# Editing a minibinder against a Rieske (2Fe-2S) protein

The target was a Rieske (2Fe-2S) protein.

Target sequence: MTEKIKVCHREELELDTRKVISAESGKEIGVFNVDGEYYAVENACPHRGGPVCNGQIQKEIKAEWRGPGNRIEEIISSVPTIACPWHGWEFKLETGEHIGDSQIYVKTYEVVVEDDNVYVIC

Starting binder: GIDSMEAVFNLKKGVDPKLLARRLKREVRDVAEELGLKIKIRAEPGKVVLKARKLSYYEADRLIESMQEFLDKNFEFVEDDTINMRLVIN

All structures and binding changes came from a model's predictions for each variant's interface, not from measurements.

## Helix 2 and strand 4

Design 1 applied L71T, V78T and R86Q to the starting binder, which served as the template. Leu71 in binder helix 2 had rested against target Trp65 and Ile72, and Val78 in the following loop against Trp65. Arg86 in binder strand 4 had formed salt bridges with target Glu60 and Glu90. Compared with the template, predicted binding was judged worse. No reliable pose emerged, but the edits may have cost nonpolar contact, charge pairing or both.

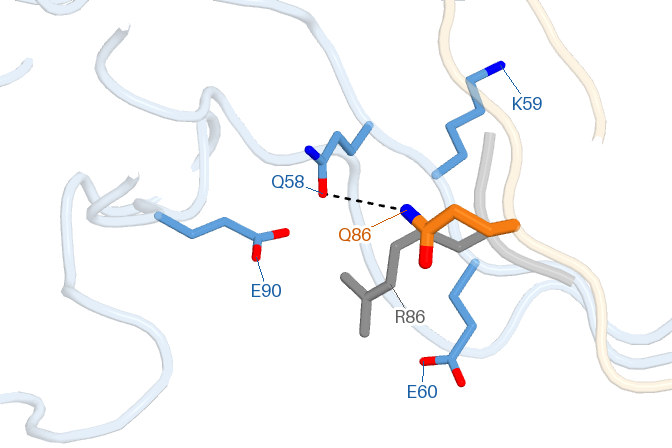
R86Q, with the old side chain in gray, the new one in orange, and target Gln58, Lys59, Glu60 and Glu90 in blue. Throughout, dashed lines are the polar contacts of just the one model drawn; the text counts only contacts that most of the models share.

Design 2 combined L71Y, D80Y and I83S. Besides Leu71, it replaced binder Asp80, which had grazed target Trp65, and Ile83, which had contacted target Ala63 and Ile72. Their effect was to reduce predicted binding. The binder could not be placed with confidence, though serine would offer little to the nonpolar patch that isoleucine had covered.

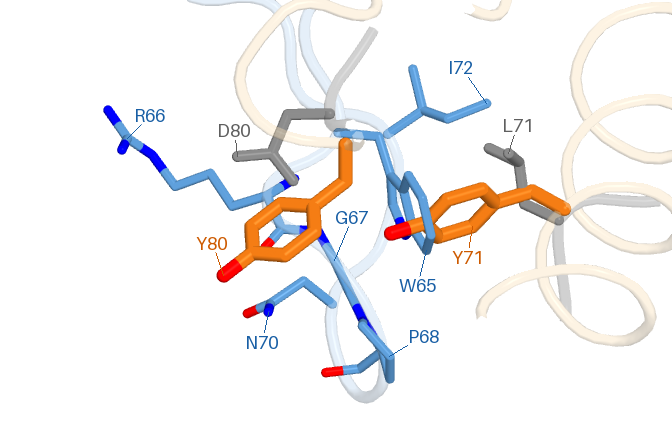
L71Y and D80Y, laid onto the template's pose near target Trp65, Pro68 and Ile72.

Design 3 made L71W and R86E, altering the leucine beside target Trp65 and the salt-bridging arginine. Put simply, the binder was predicted to stick less tightly. Its position was uncertain, so crowding by the indole and repulsion between glutamates remained conjectures.

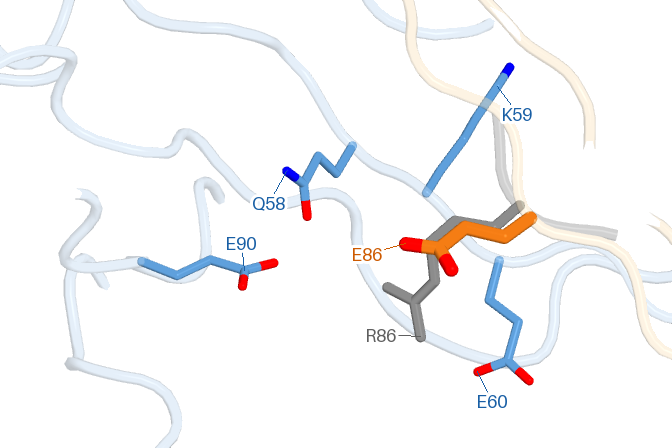
R86E beside target Glu60 and Glu90.

Design 4 paired E79L with R86D. Binder Glu79 had only brushed target Trp65, whereas Arg86 had engaged the target's glutamates. According to the prediction, the variant bound worse than the template. It lacked a dependable pose, but aspartate would plausibly be unwelcome among acidic neighbors.

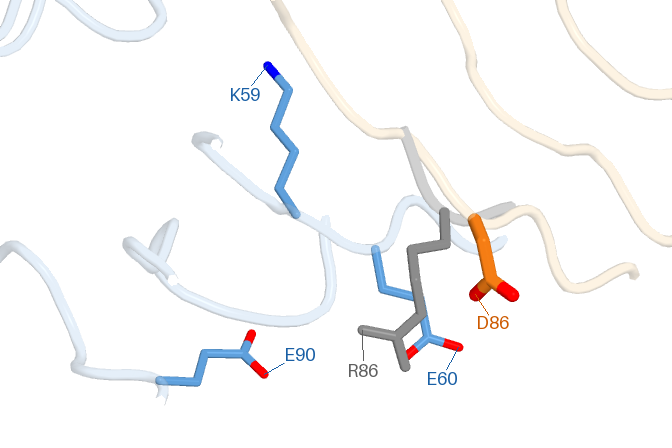
R86D beside target Lys59, Glu60 and Glu90.

Design 5 introduced L71N and E79P, replacing a close and a marginal neighbor of target Trp65. Under these edits, the modelled interface became weaker, with no trustworthy geometry to show why. Asparagine may have been too polar for the site, and proline, lacking a backbone NH, can disrupt a strand.

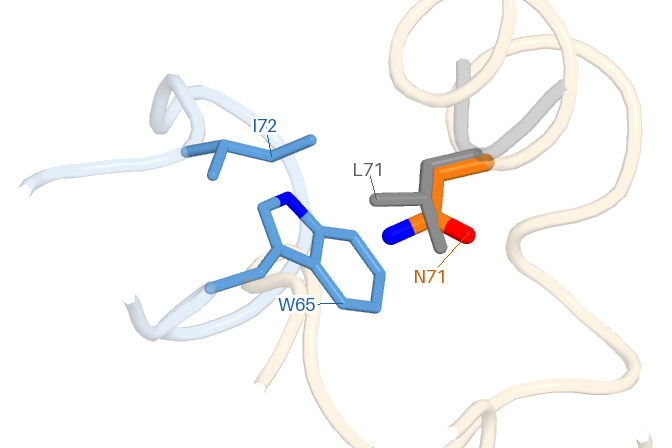
L71N, laid onto the template's pose near target Trp65 and Ile72.

Design 6 carried I64M and N84W. Binder Ile64 had leaned on target Ile72, while Asn84 had scarcely reached target Ile61 and Lys62. Predicted association seemed to deteriorate. The complex was too uncertain to reveal whether tryptophan's bulk was responsible.

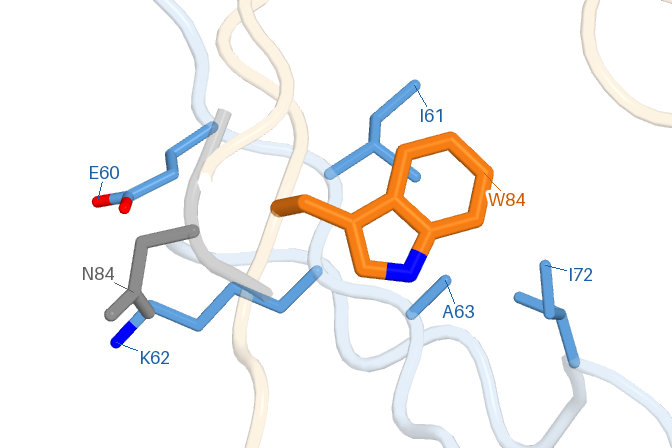
N84W near target Glu60, Ile61 and Lys62.

Design 7 joined T82M to R86D, changing the threonine against target Lys62 and the arginine at target Glu60 and Glu90. Against the template, computed binding was judged worse, again without a credible pose. Every replacement of binder Arg86 had accompanied a decline, suggesting that positive charge suited this site, although none had been made alone.

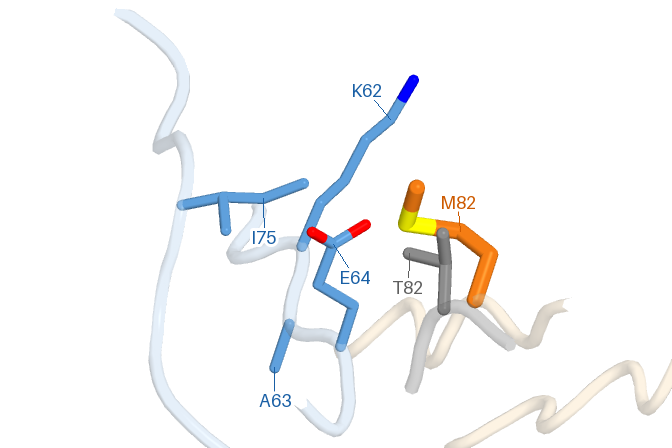
T82M near target Lys62, Ala63 and Glu64.

Design 8 made Q68V and N84S. Binder Gln68 had hydrogen-bonded to the backbone of target Asn70 and Ile72 and lain against Arg71 and Ile72; binder Asn84 had been peripheral. The edits did essentially nothing to predicted binding, and the template was retained. Val68 still touched target Ile72, and Ser84 remained peripheral. Some packing elsewhere was lost, but new hydrogen bonds from binder Tyr57 to target Asp16 and from binder Asp72 to target Trp65 may have compensated.

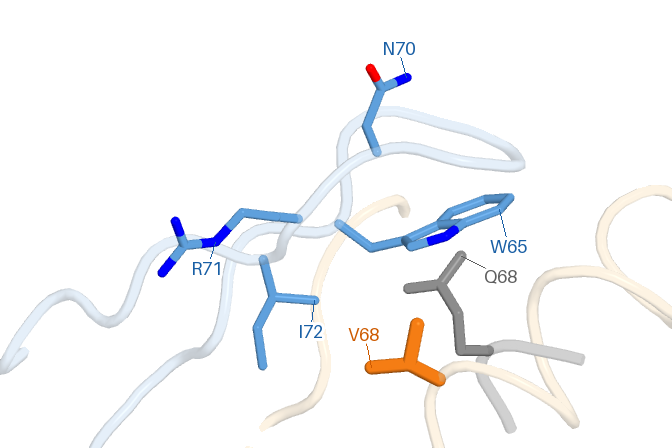
Q68V beside target Asn70, Arg71 and Ile72.

Design 9 introduced D80W, I83F and I89F. Binder Asp80 had skimmed target Trp65, Ile83 had met target Ala63 and Ile72, and Ile89 had nestled among target Asp16, Ile57 and Lys59. In short, the binder was expected to stick less tightly. No convincing pose was found; the aromatic rings may have been too large for these sites.

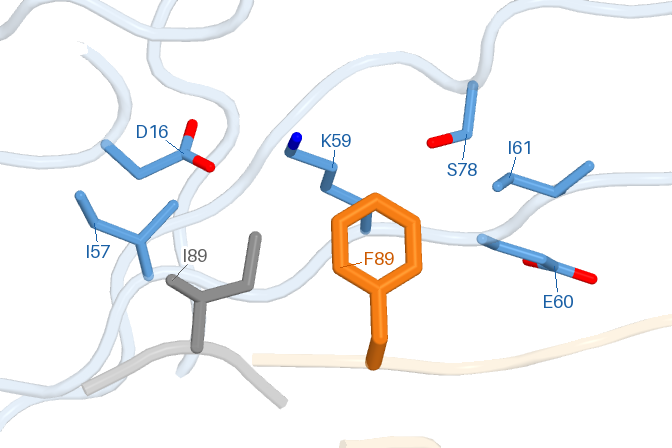
I89F, laid onto the template's pose near target Asp16, Ile57 and Lys59.

Design 10 combined F75S, D81A and N84E. Binder Phe75 had covered target Trp65 and Pro68, Asp81 had shared a backbone hydrogen bond with Trp65, and Asn84 had grazed target Ile61 and Lys62. According to the prediction, this variant bound far better, and it became the template.

Binder Ser75 and Ala81 preserved the old contacts, while Glu84 now lay against target Lys62. Elsewhere, binder Tyr57 gained packing and a hydrogen bond with target Asp16, and binder Ile89 gained a backbone hydrogen bond to target Arg18. Binder Arg86 lost its bridge to target Glu90, which thus appeared dispensable. Glutamate may have complemented the lysine's charge, and the smaller side chains may have eased the fit, but no single edit could be credited.

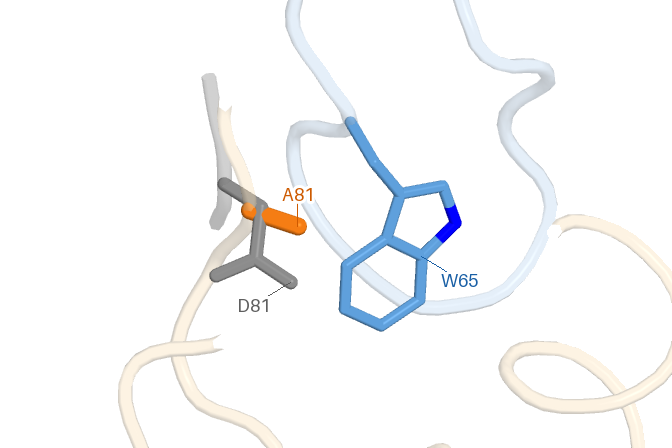
D81A beside target Trp65, with the old binder laid onto the new pose.

## The paired strands and their flanks

Design 11 made S75M, M85Y and I89R. Binder Ser75 had contacted target Trp65 and Pro68, Met85 had met target Ile61, and Ile89 had sat among target Asp16, Val34 and Ile57. Under these edits, the computed interface became far weaker. Met75 and Tyr85 kept the same partners. Arg89 hydrogen-bonded to the backbone of target Asp16 but no longer packed against Val34 or Ile57, suggesting that a charged side chain suited this nonpolar site poorly. Binder Tyr57 also left target Asp16.

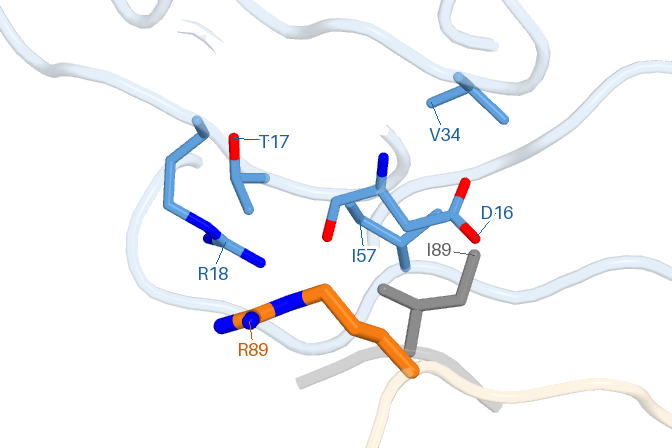
I89R among target Asp16, Arg18, Val34 and Ile57.

Design 12 carried L71I, A81W and I83M. Binder Leu71 had spanned target Trp65 and Ile72, Ala81 had paired with the Trp65 backbone, and Ile83 had touched Ile72. Modelled association seemed to deteriorate. Binder Trp81 reached target Trp65 and Ile72, and Met83 added packing with target Ala63, but binder Ile71 and Gln68 no longer packed against Ile72. The added bulk may have displaced useful contacts.

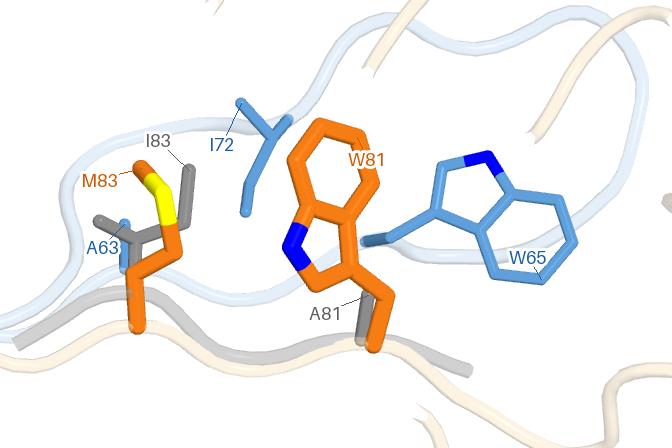
I83M and A81W beside target Ala63, Trp65 and Ile72.

Design 13 introduced S75Q, I89V and N90I. Binder Ser75 had adjoined target Trp65 and Pro68, Ile89 had reached target Val34, and Asn90 had hydrogen-bonded to target Arg18 and Gln56. Set against the template, predicted binding was judged far worse. Gln75 kept its neighbors, but Val89 lost target Val34 and Arg18. Ile90 exchanged its former hydrogen bonds for backbone pairing with target Ile57 and packing around Asp16. The binder's tail had apparently settled less favorably.

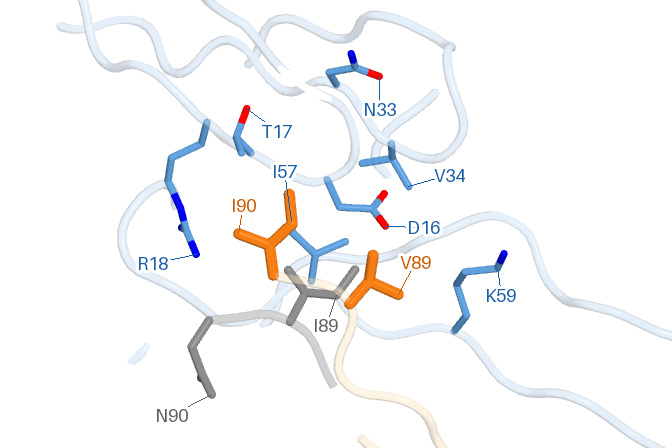
I89V and N90I near target Asp16, Thr17, Arg18, Val34 and Ile57.

Design 14 combined Q68E, T82E and I89L. Binder Gln68 had bonded to the backbone of target Asn70 and Ile72, Thr82 had contacted target Lys62 and Glu64, and Ile89 had occupied the site beside target Val34. Their effect was to reduce predicted binding sharply. Glu68 gained a salt bridge with target Arg71 but lost the Asn70 bond. Glu82 hardly reached the target, perhaps repelled by its Glu64, and Leu89 retained only target Ile57. Because leucine and isoleucine are isomers, shape may have mattered as much as hydrophobicity.

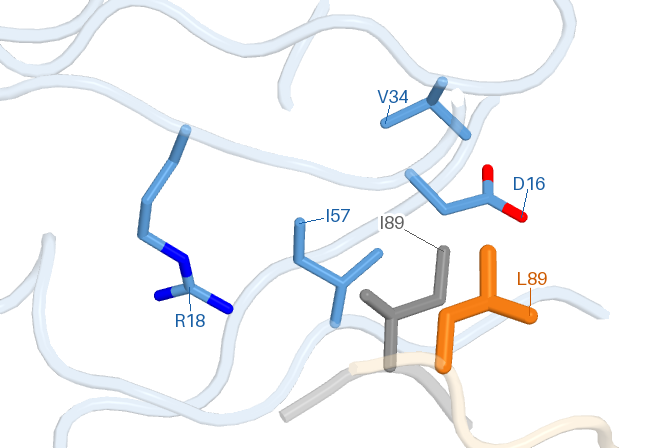
I89L among target Asp16, Arg18, Val34 and Ile57.

Design 15 paired L71Y with V88A. Binder Leu71 had rested on target Trp65 and Ile72, and Val88 on target Gln56. Put simply, the binder was predicted to stick much less tightly. Ala88 still met Gln56, whereas Tyr71 kept target Trp65 but traded Ile72 for Gly67 and Pro68. Binder Phe9, Met67 and Gln68 also acquired contacts with Trp65, suggesting that the larger ring had shifted the helix against the target.

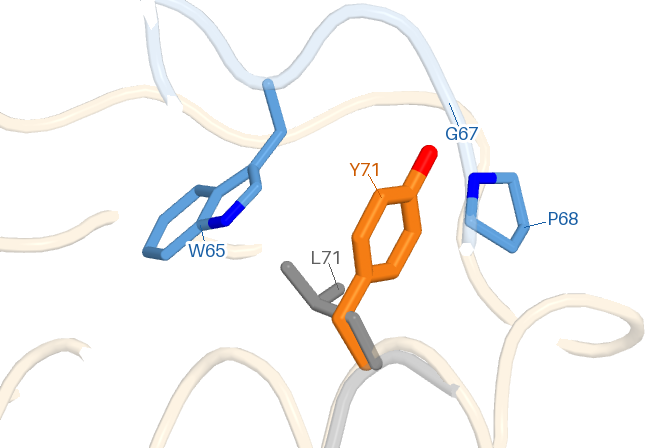
L71Y near target Trp65, Gly67 and Pro68, with the old binder laid onto the new pose.

Design 16 made T82N and M85I. Binder Thr82 had lain against target Lys62 and Glu64, and Met85 against target Ile61. According to the prediction, the variant bound far worse than the template. Asn82 made only glancing contact, and Ile85 kept its backbone hydrogen bond but lost the packing, perhaps lacking methionine's reach. Binder Glu84 also approached the like charge of target Glu60.

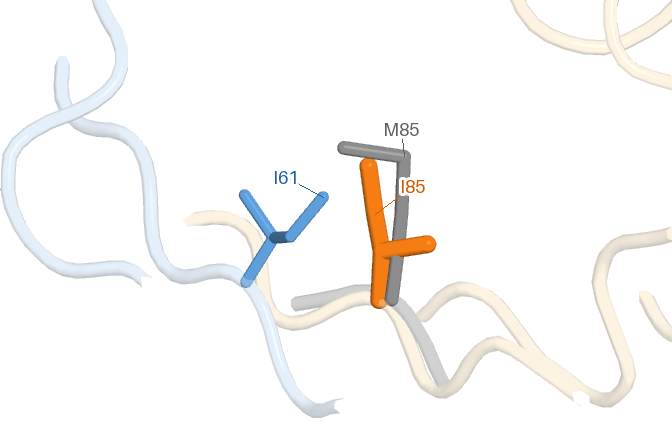
M85I beside target Ile61.

## Helix 2 near target Asp16 and Ile72

Design 17 carried Y57K and I64L. Binder Tyr57 had packed against and hydrogen-bonded to target Asp16, and Ile64 had contacted target Ile72. Under these edits, the predicted interface became stronger, and both were kept. Lys57 only brushed target Leu15, and Leu64 scarcely met Ile72, so their own contacts did not explain the gain. Binder Ile83 gained packing with target Ala63, and binder Leu87 with target Asp16, hinting at a better-seated strand, although binder Thr82 lost target Lys62. Losing the Tyr57 contacts was therefore unlikely to explain the earlier declines by itself.

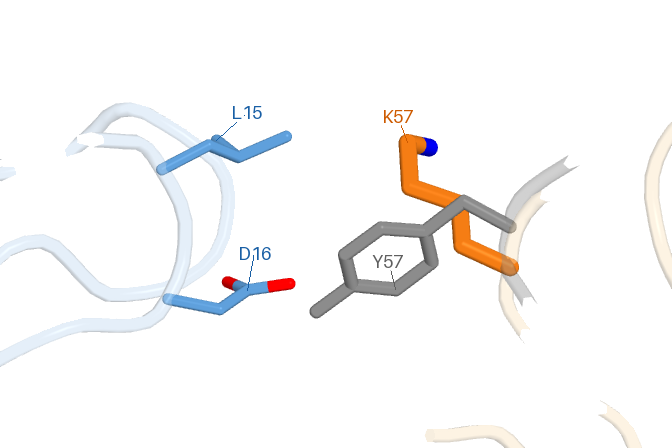
Y57K near target Leu15 and Asp16.

## The interface as a whole

Design 17 was the best overall. It carried Y57K, I64L, F75S, D81A and N84E, and was predicted to bind far better than the starting binder, through a confidently modelled interface.

Final binder: GIDSMEAVFNLKKGVDPKLLARRLKREVRDVAEELGLKIKIRAEPGKVVLKARKLSKYEADRLLESMQEFLDKNSEFVEDATIEMRLVIN

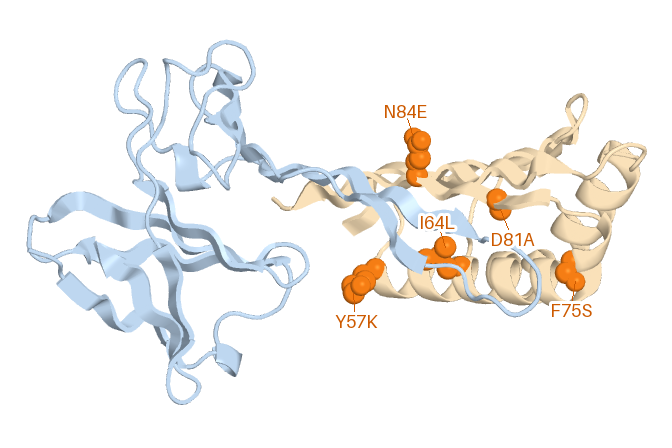
The final complex, with the target in pale blue, the binder in pale orange and side chains that differ from the start as orange spheres.

The predictions favored a binder strand whose positions 81, 83, 85, 87 and 89 paired through the backbone with target Trp65, Ala63, Ile61, Lys59 and Ile57. Its preferred side chains were nonpolar: small Ala81, then Ile83, long Met85, Leu87 and branched Ile89. Binder Glu84 offered an acid beside target Lys62, while Val88 and polar Asn90 met target Gln56. From helix 2, the favored arrangement placed aliphatic Leu71 across target Trp65 and Ile72, small Ser75 beside target Pro68, and Gln68, which appeared replaceable, along the target's loop backbone.

The predictions disfavored designs that replaced binder Leu71, Thr82, Ile83, Met85 or Ile89, even conservatively, added aromatic bulk to strand 4, or removed the positive charge at binder position 86. Because edits always came in groups, each of these preferences remained an inference.